Interviewer: The target is an AAA ATPase from Gammaproteobacteria: MKKILIIGNSGSGKSWLSEQLSRKLQLQEVNLDSIVWEPGGYNRKRSPEAIEDEIASLRTQHSWVIEGVFGALAEQLIPSADTLLFLDLEWSVCESSLHARGSESSKQLDVEQAEKNFSELLQWASEYSERESKSSWQFHQLLFNDFHGKKIRFATRSQVNSFVAETTC

The starting design is an antibody Fv: VH: QVQLVQSGAEVKKPGSSVKVSCKASGYFFVERDIHWVRQAPGQGLEWMGIIYPLDREAYYNQRFKGRVTITADESTSTAYMELSSLRSEDTAVYYCARGTGSGLRIEYWGQGTLVTVSS VL: DIVMTQTPLSLSVTPGQPASISCRSSQSLVNSGGKTSLHWYLQKPGQSPQLLIYKVSNRFSGVPDRFSGSGSGTDFTLKISRVEAEDVGVYYCMQGLQLPYTFGQGTKLEIK

This is the structural model for those sequences.
């Protein structure tokens, strides 16, 4: 596994899994949010040209672990990936994880705005299986089903933990 | 506060095209879907299509397939709906409206744009 | 397309009395996530539509608690416990389950 793509809902543990694999396999870690957004959260989208340049750069690199909910960007990286990991956990598990992290208010907005932003994230994440955008369960399942390389679907945190424990350099 | 401001009323001839703009403010434009809905005089609501500005994916009611194009310009926070090959039955108020980011429902509506198609 | 059928199409109510509007879908509105994608809108005279109730029974921000929604599967109801003059307009149900999204024909509520 040298080019790993991780997809799933907000709160499913993509960032944790990405960090574990990056550390154990010595891979560059990339979050799809960092490709789309300027620093400081969801305040400002990068230009289409900047996004395309970053994707093109990632396609030419020898190794990485990339994670995110944005299926449209994940789809562009699929041809370069050798491994696809789908964190398909129950909403109740994702919801608990999001609540445990709380709002991310400290860097940019007053507390009231940060709590509103977190509430909106929670609602959007709760709609993962209901929506039909490319950041949906349906689209992530399509990407997974069509992927021809090494692929693993995780339904529980125990399965994720076992996978990490069994992963060796 | 969320605000959707549409372009002004238009009078068009049959066979021509119209392009309605919808300028959004009060939220991060790329985080929410934009719907287009029309209402003929004295009639109900008809959903025309949706765009997700982040990935620029648009989906259409097949009743308008080939005639409607929905686009978004992130740099100006503006969505557009273009309807081609206009007919008299296309006379309606055209609304843009903001969804949740998931496409499931509409939460905030623009003021509407009257498009009149007459010879 | 999912057909949404409202009854009655017109309703005349004495102020202070309850009102009930029915919406029936041509198929179940329950999605793969177990949620029901049925919403209610009000269009007051000369205004754009506004969201009242989402996902069957949830009141949108600023909607008075005299409005309530109920139902499951294919049969849904909007209730107004005590009609006020400001409640005049056309009520629409909408399904957000599958494209194209569709509205009921509308129910015009008037004051006697």
């Amino acid at each position: 596994m040298k080019k790993i793509l991780i997809i799933g809902n907000s709160g499913s543990g993509k960032s944790w899994l990405s960090e574990q694999l990056s550390r154990k396999l010595q891979l560059q870690e990339v979050n799809l949010d960092s490709i789309v957004w300027e620093p400081g959260g969801y305040n400002r989208k990068r230009s289409p040209e900047a996004i395309e340049d970053e994707i093109a750069s990632l396609r030419t690199q020898h190794s990485w672990v990339i994670e995110g909910v944005f299926g449209a960007l994940a789809e562009q990286l699929i041809p370069s990936a050798d491994t696809l990991l789908f964190l398909d956990l129950e909403w109740s598990v994702c919801e608990s994880s999001l609540h445990a992290r709380g709002s991310e208010s400290s860097k940019q907005l007053d507390v009231e705005q940060a709590e509103k932003n977190f509430s909106e994230l929670l609602q959007w994440a709760s709609e993962y299986s209901e929506r039909e955008s490319k950041s949906s369960w349906q689209f992530h399942q399509l990407l997974f089903n069509d992927f021809h390389g090494k692929k693993i679907r995780f339904a529980t945190r125990s399965q994720v933990n076992s996978f990490v424990a069994e992963t060796t350099c | 506060q969320v605000q959707l401001v549409q372009s002004g009323a238009e009078v068009k001839k049959p066979g021509s095209s119209v392009k309605v703009s919808c300028k959004a403010s009060g939220y991060f434009f790329v985080e929410r879907d934009i719907h287009w809905v029309r209402q003929a005089p004295g009639q109900g609501l008809e959903w025309m299509g949706i765009i997700y500005p982040l990935d620029r994916e648009a989906y259409y009611n097949q009743r308008f397939k080939g005639r409607v194009t929905i686009t978004a310009d992130e740099s100006t926070s503006t969505a557009y709906m273009e309807l081609s090959s206009l007919r008299s039955e296309d006379t309606a108020v055209y609304y843009c409206a903001r969804g949740t980011g998931s496409g499931l429902r509409i939460e905030y509506w623009g003021q509407g744009t009257l498009v009149t198609v007459s010879s | 397309d999912i057909v949404m059928t409202q009854t009655p199409l017109s309703l005349s109510v004495t102020p202070g009395q309850p009102a009930s509007i029915s919406c029936r879908s041509s198929q179940s509105l329950v999605n793969s996530g177990g949620k029901t994608s049925l919403h209610w809108y009000l269009q007051k005279p000369g205004q754009s539509p506004q969201l009242l109730i989402y996902k069957v029974s949830n009141r949108f921000s600023g909607v008075p608690d005299r409005f309530s929604g109920s139902g499951s599967g294919t049969d849904f109801t909007l209730k107004i416990s005590r009609v006020e003059a400001e409640d005049v307009g056309v009520y629409y149900c909408m399904q957000g389950l599958q494209l194209p999204y569709t509205f009921g024909q509308g129910t015009k509520l008037e004051i006697k």

How does it sit?

Designer: Numbering runs sequentially along each chain; H: and L: mark the heavy and light chains, and target residues have no prefix. CDR-H1 lies against W37 and Y42, while CDR-H2 reaches K45, F70 and the loop around S133. CDR-H3 and the light chain meet the helical residues E127 and E130. All structures and outcomes here are computed, by comparing predicted interfaces, rather than measured. Each mutant is judged against the reference, the best design so far.

Interviewer: H:F28 in CDR-H1 rests against Y42 and N43. Could H:F28→N boost binding?

Designer: No, predicted binding stays about level, so the reference stands. The asparagine touches W37 instead, which may offset the lost ring.

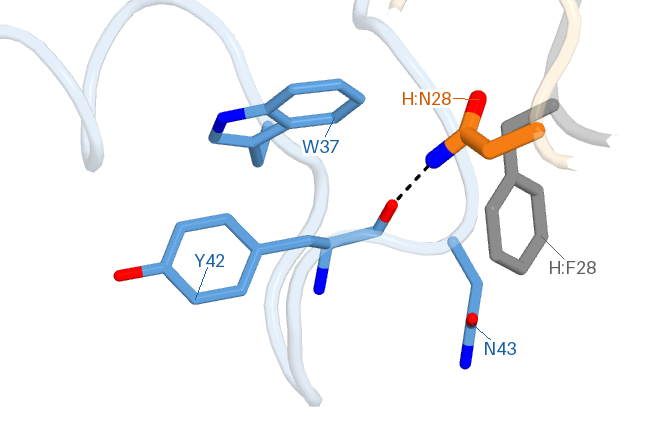
H:F28→N beside W37, Y42 and N43, with the old side chain gray, the new one orange and target residues blue. In every panel, a dashed line is a polar contact in that particular model; the text goes by what most predictions agree on, which may be fewer bonds.

Interviewer: H:S102 in CDR-H3 hydrogen-bonds to E127 and touches R131; L:S32 in CDR-L1 bonds to the S129 backbone. Would H:S102→M + L:S32→T improve on the reference?

Designer: No, it is a large predicted setback, with no reliable placement of the antibody. Methionine may be too bulky for that polar spot, but neither substitution is tested alone.

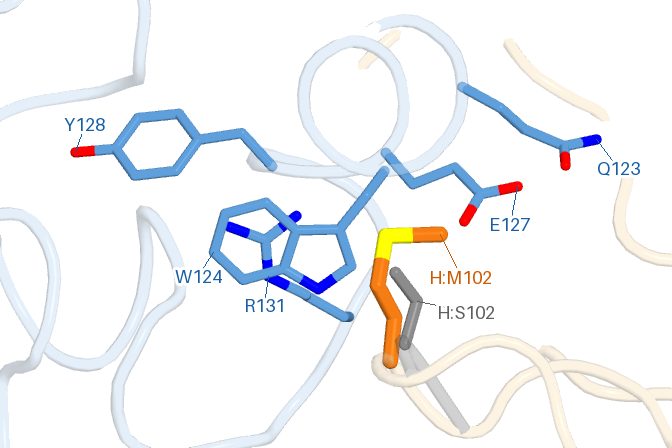
H:S102→M overlaid on the reference pose, near W124, E127 and R131.

Interviewer: H:F28→I + H:L54→G changes the ring beside Y42 and a CDR-H2 leucine touching K45 and F70. Stronger binder, weaker binder or no change?

Designer: Much weaker, by prediction, and the pose is uncertain. Glycine removes a side chain and may loosen the loop, though either substitution could be responsible.

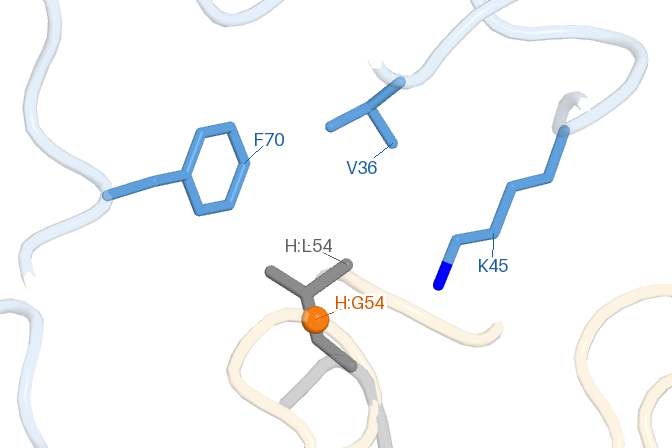
H:L54→G with V36, K45 and F70.

Interviewer: H:L104 in CDR-H3 leans on E127 and E130. Does H:L104→T make the association less stable?

Designer: Yes, the modelled association is far less stable, with no dependable pose. In this reference, a short, branched threonine may not replace leucine's packing.

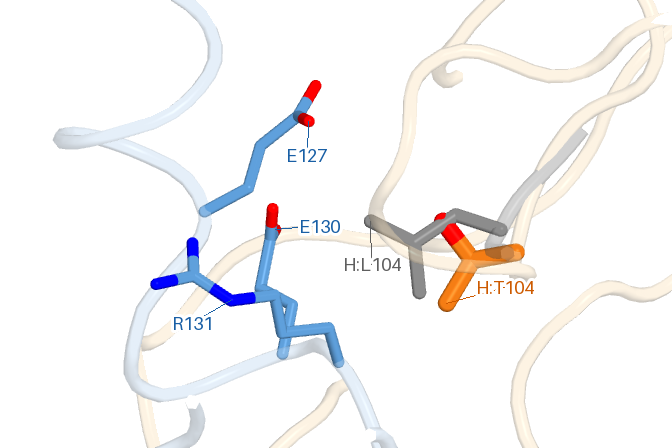
H:L104→T overlaid on the reference pose, near E127, E130 and R131.

Interviewer: H:R56 in CDR-H2 touches P48, close to the likewise positive K45, and L:K35 in CDR-L1 touches E130. Could H:R56→W + L:K35→Y boost binding?

Designer: No, predicted binding drops sharply. Two bulky aromatics may be hard to accommodate, but there is no trustworthy structure to show it.

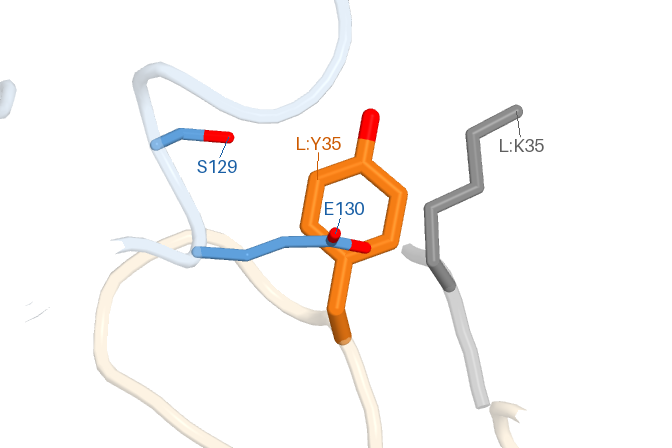
L:K35→Y with S129 and E130.

Interviewer: Would H:L104→S, replacing that leucine against E127 and E130, be an improvement?

Designer: No, a predicted setback, with the placement unresolved. Both small polar replacements lose ground, suggesting that leucine's packing matters in this setting.

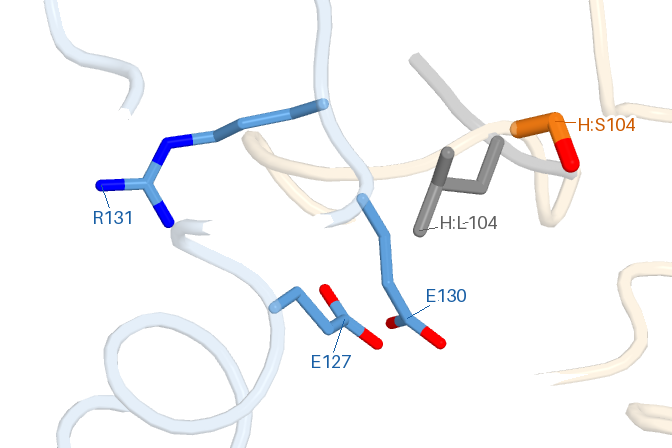
H:L104→S overlaid on the reference pose, near E127, E130 and R131.

Interviewer: H:E31 in CDR-H1 contacts Y42. Is H:E31→L stronger, weaker or unchanged?

Designer: It is expected to be weaker. No clear pose emerges to explain why, but hydrophobicity alone appears insufficient here.

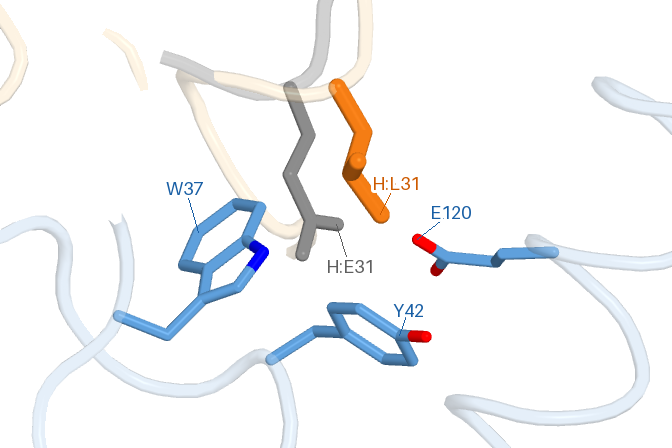
H:E31→L with W37, Y42 and E120.

Interviewer: Does H:R56→D, replacing the arginine near K45 and P48, destabilize the association?

Designer: No, it becomes more stable in the prediction, and this mutant is the new reference. Aspartate forms a salt bridge with K45, probably turning repulsion into attraction. Neighboring H:D55 gains hydrogen bonds to S133 and S135, although H:L54 loses its backbone bond to K45 and H:R105 its bridge to E127.

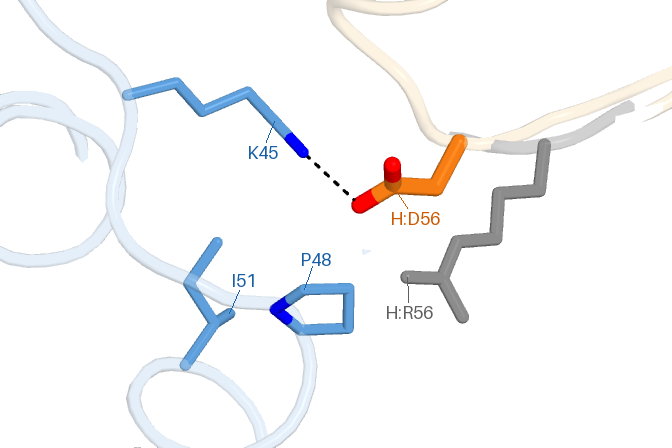
H:R56→D with K45, P48 and I51.

Interviewer: H:L54 now nestles against W37 and F70. Could H:L54→E boost binding?

Designer: No, computed binding falls steeply, leaving no convincing pose. Burying a charge against those aromatic rings is probably costly.

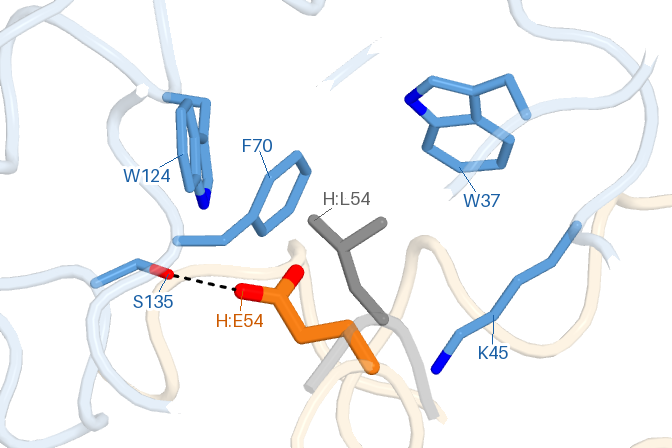
H:L54→E with W37, K45, F70 and W124.

Interviewer: Would H:L54→F do better against the same two rings?

Designer: No, another large predicted setback, again without a settled pose. Phenylalanine keeps the hydrophobic character, so leucine's size and shape seem to matter too.

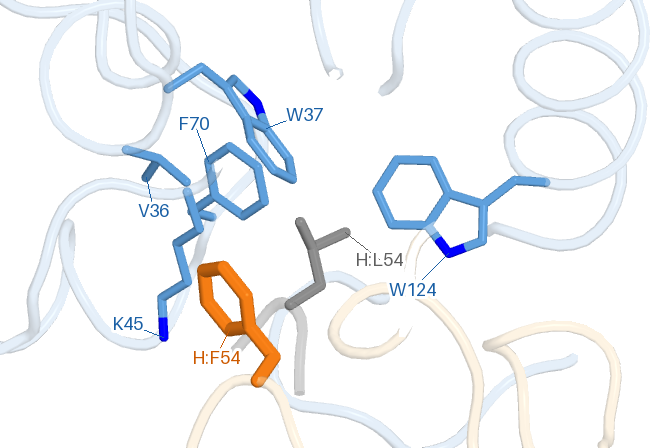
H:L54→F with V36, W37, F70 and W124.

Interviewer: H:D56→Y replaces the aspartate paired with K45. Stronger, weaker or no change?

Designer: A weaker predicted binder. Tyrosine lies against K45, P48 and I51 and hydrogen-bonds to the R46 backbone, but that apparently cannot repay the lost salt bridge. H:D55 also loses its bond to S133, and H:E57 its bridge to K134.

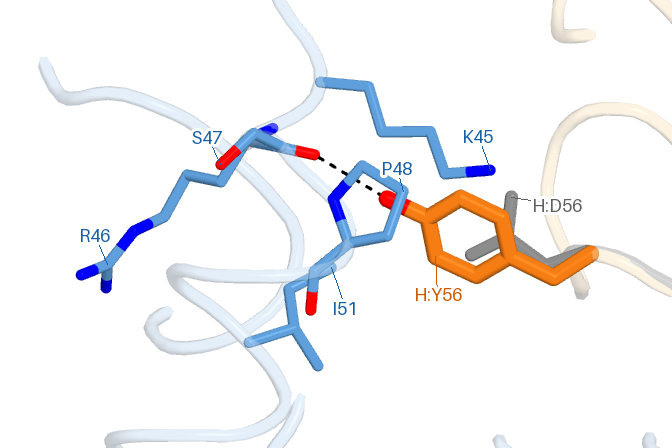
H:D56→Y with K45, R46, P48 and I51.

Interviewer: The backbone of H:G101 in CDR-H3 hydrogen-bonds to W124. Does H:G101→E make the association less stable?

Designer: Yes, far less stable by prediction, with no reliable arrangement. There may be no room for a side chain, particularly an acidic one near E120 and E127.

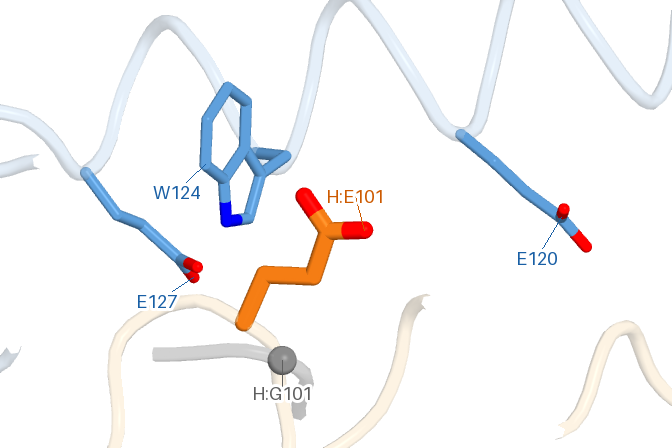
H:G101→E overlaid on the reference pose, near E120, W124 and E127.

Interviewer: L:G33 in CDR-L1 only grazes S129. Could L:G33→Q boost binding?

Designer: No, expected binding stays about level, and the reference keeps glycine. Glutamine settles against S129 while L:S32 loses its hydrogen bond there, plausibly an even trade.

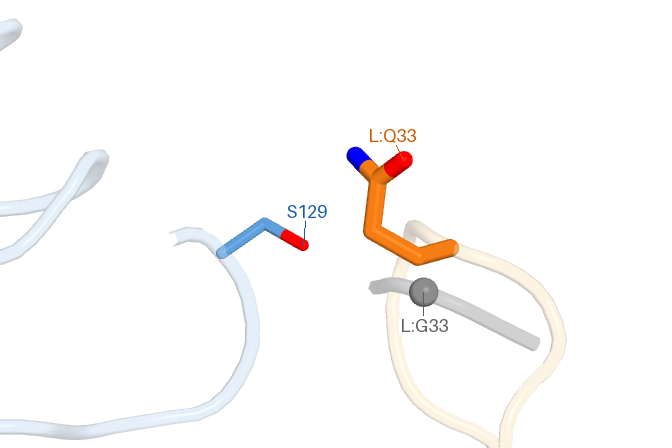
L:G33→Q with S129.

Interviewer: H:F28 currently touches N43, and H:L104 touches E127 and E130. Would H:F28→T + H:L104→S improve on the reference?

Designer: No, the prediction is a large setback with an uncertain pose. Lost packing is a possible cause; the serine is unfavorable alone in the starting design, but the threonine's share is unknown.

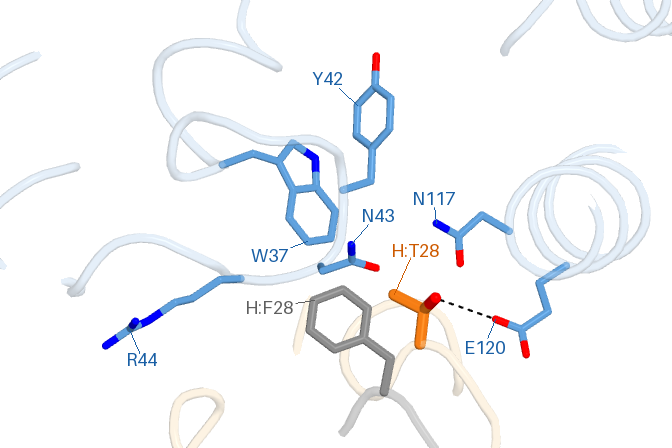
H:F28→T with W37, Y42, N43 and E120.

Interviewer: L:L99 in CDR-L3 hardly reaches E132. Where does L:L99→R fall: stronger, weaker or unchanged?

Designer: A stronger predicted binder, so it becomes the reference. Arginine forms a salt bridge and hydrogen bonds with E132, and L:Y101 gains a hydrogen bond to it as well. A long, positive side chain seems well suited to this acidic loop residue.

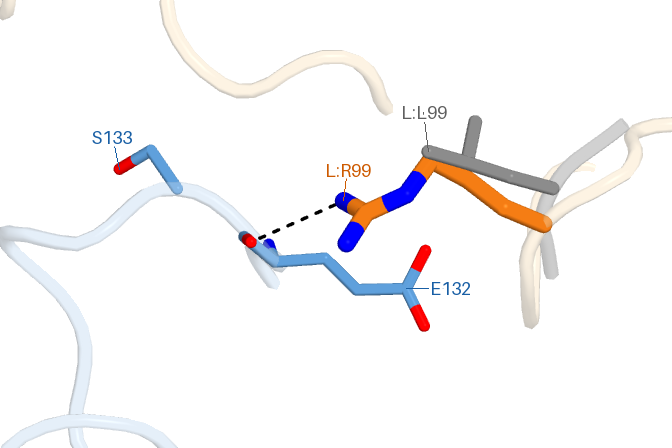
L:L99→R with E132 and S133.

Interviewer: H:E31 now sits near E120, another negative charge. Does H:E31→F destabilize the association?

Designer: No, modelled stability rises, and the substitution is carried forward. The ring fits against W37, E120, L121 and W124, although H:E57 trades its K134 salt bridge for a bond to that residue's backbone. Charge relief may help, but leucine also removes the charge and fares worse in the starting design, so the broad aromatic face probably matters.

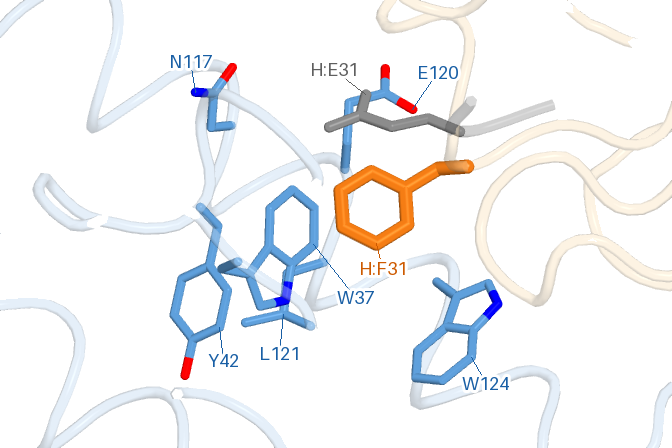
H:E31→F with W37, E120, L121 and W124.

Interviewer: H:F28 now touches W37, Y42, N43, N117 and E120, while H:L104 touches E130. Could H:F28→N + H:L104→T boost binding?

Designer: Yes, predicted binding improves, making this the reference. Asparagine hydrogen-bonds to the Y42 backbone and, through its own backbone, to E120; threonine rests against E132. Singly, in the starting design, the first is neutral and the second far worse. The intervening substitutions may have changed their surroundings, but neither can be credited alone.

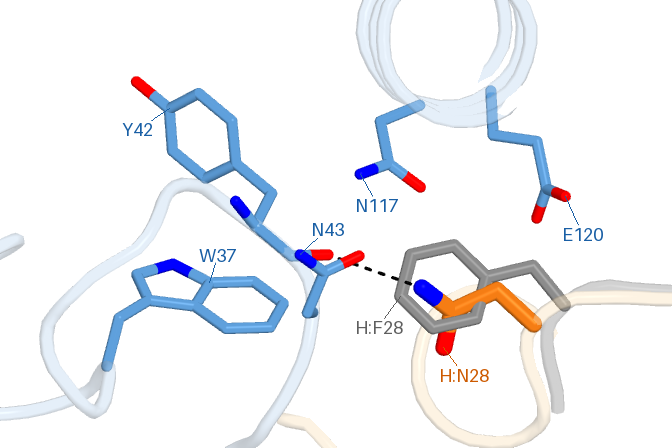
H:F28→N with W37, Y42, N43, N117 and E120.

Interviewer: Which design is best overall?

Designer: H:F28→N + H:E31→F + H:R56→D + H:L104→T + L:L99→R ranks far above the start, with a confidently predicted interface: VH: QVQLVQSGAEVKKPGSSVKVSCKASGYNFVFRDIHWVRQAPGQGLEWMGIIYPLDDEAYYNQRFKGRVTITADESTSTAYMELSSLRSEDTAVYYCARGTGSGTRIEYWGQGTLVTVSS VL: DIVMTQTPLSLSVTPGQPASISCRSSQSLVNSGGKTSLHWYLQKPGQSPQLLIYKVSNRFSGVPDRFSGSGSGTDFTLKISRVEAEDVGVYYCMQGLQRPYTFGQGTKLEIK

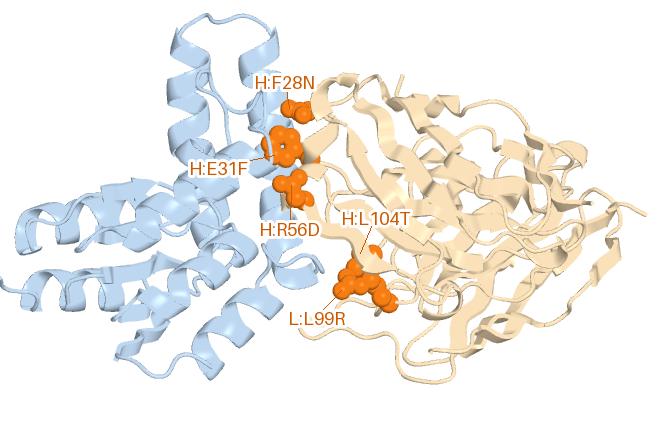
The whole final complex, with the target pale blue, the binder pale orange and side chains that differ from the start as orange spheres.

Interviewer: What does this target want from a binder?

Designer: The predictions favor a hydrophobic center flanked by complementary charges. Phenylalanine at H:31 and leucine at H:54 together cover W37, F70, L121 and W124. Aspartate at H:56 joins framework H:E74 in pairing with K45, while arginine at L:99 pairs with E132. Small polar residues supply hydrogen bonds: H:D55 to S133 and S135, and H:S102, through its backbone, to E127 and E132.

They disfavor like charges facing K45 or E120, glutamate or phenylalanine at H:54, leucine at H:31, tyrosine in place of H:D56, and glutamate in place of H:G101. Shortening H:L104 calls for caution: threonine is favored only alongside H:N28 and the other retained substitutions, so each side chain needs judging in the design that will carry it.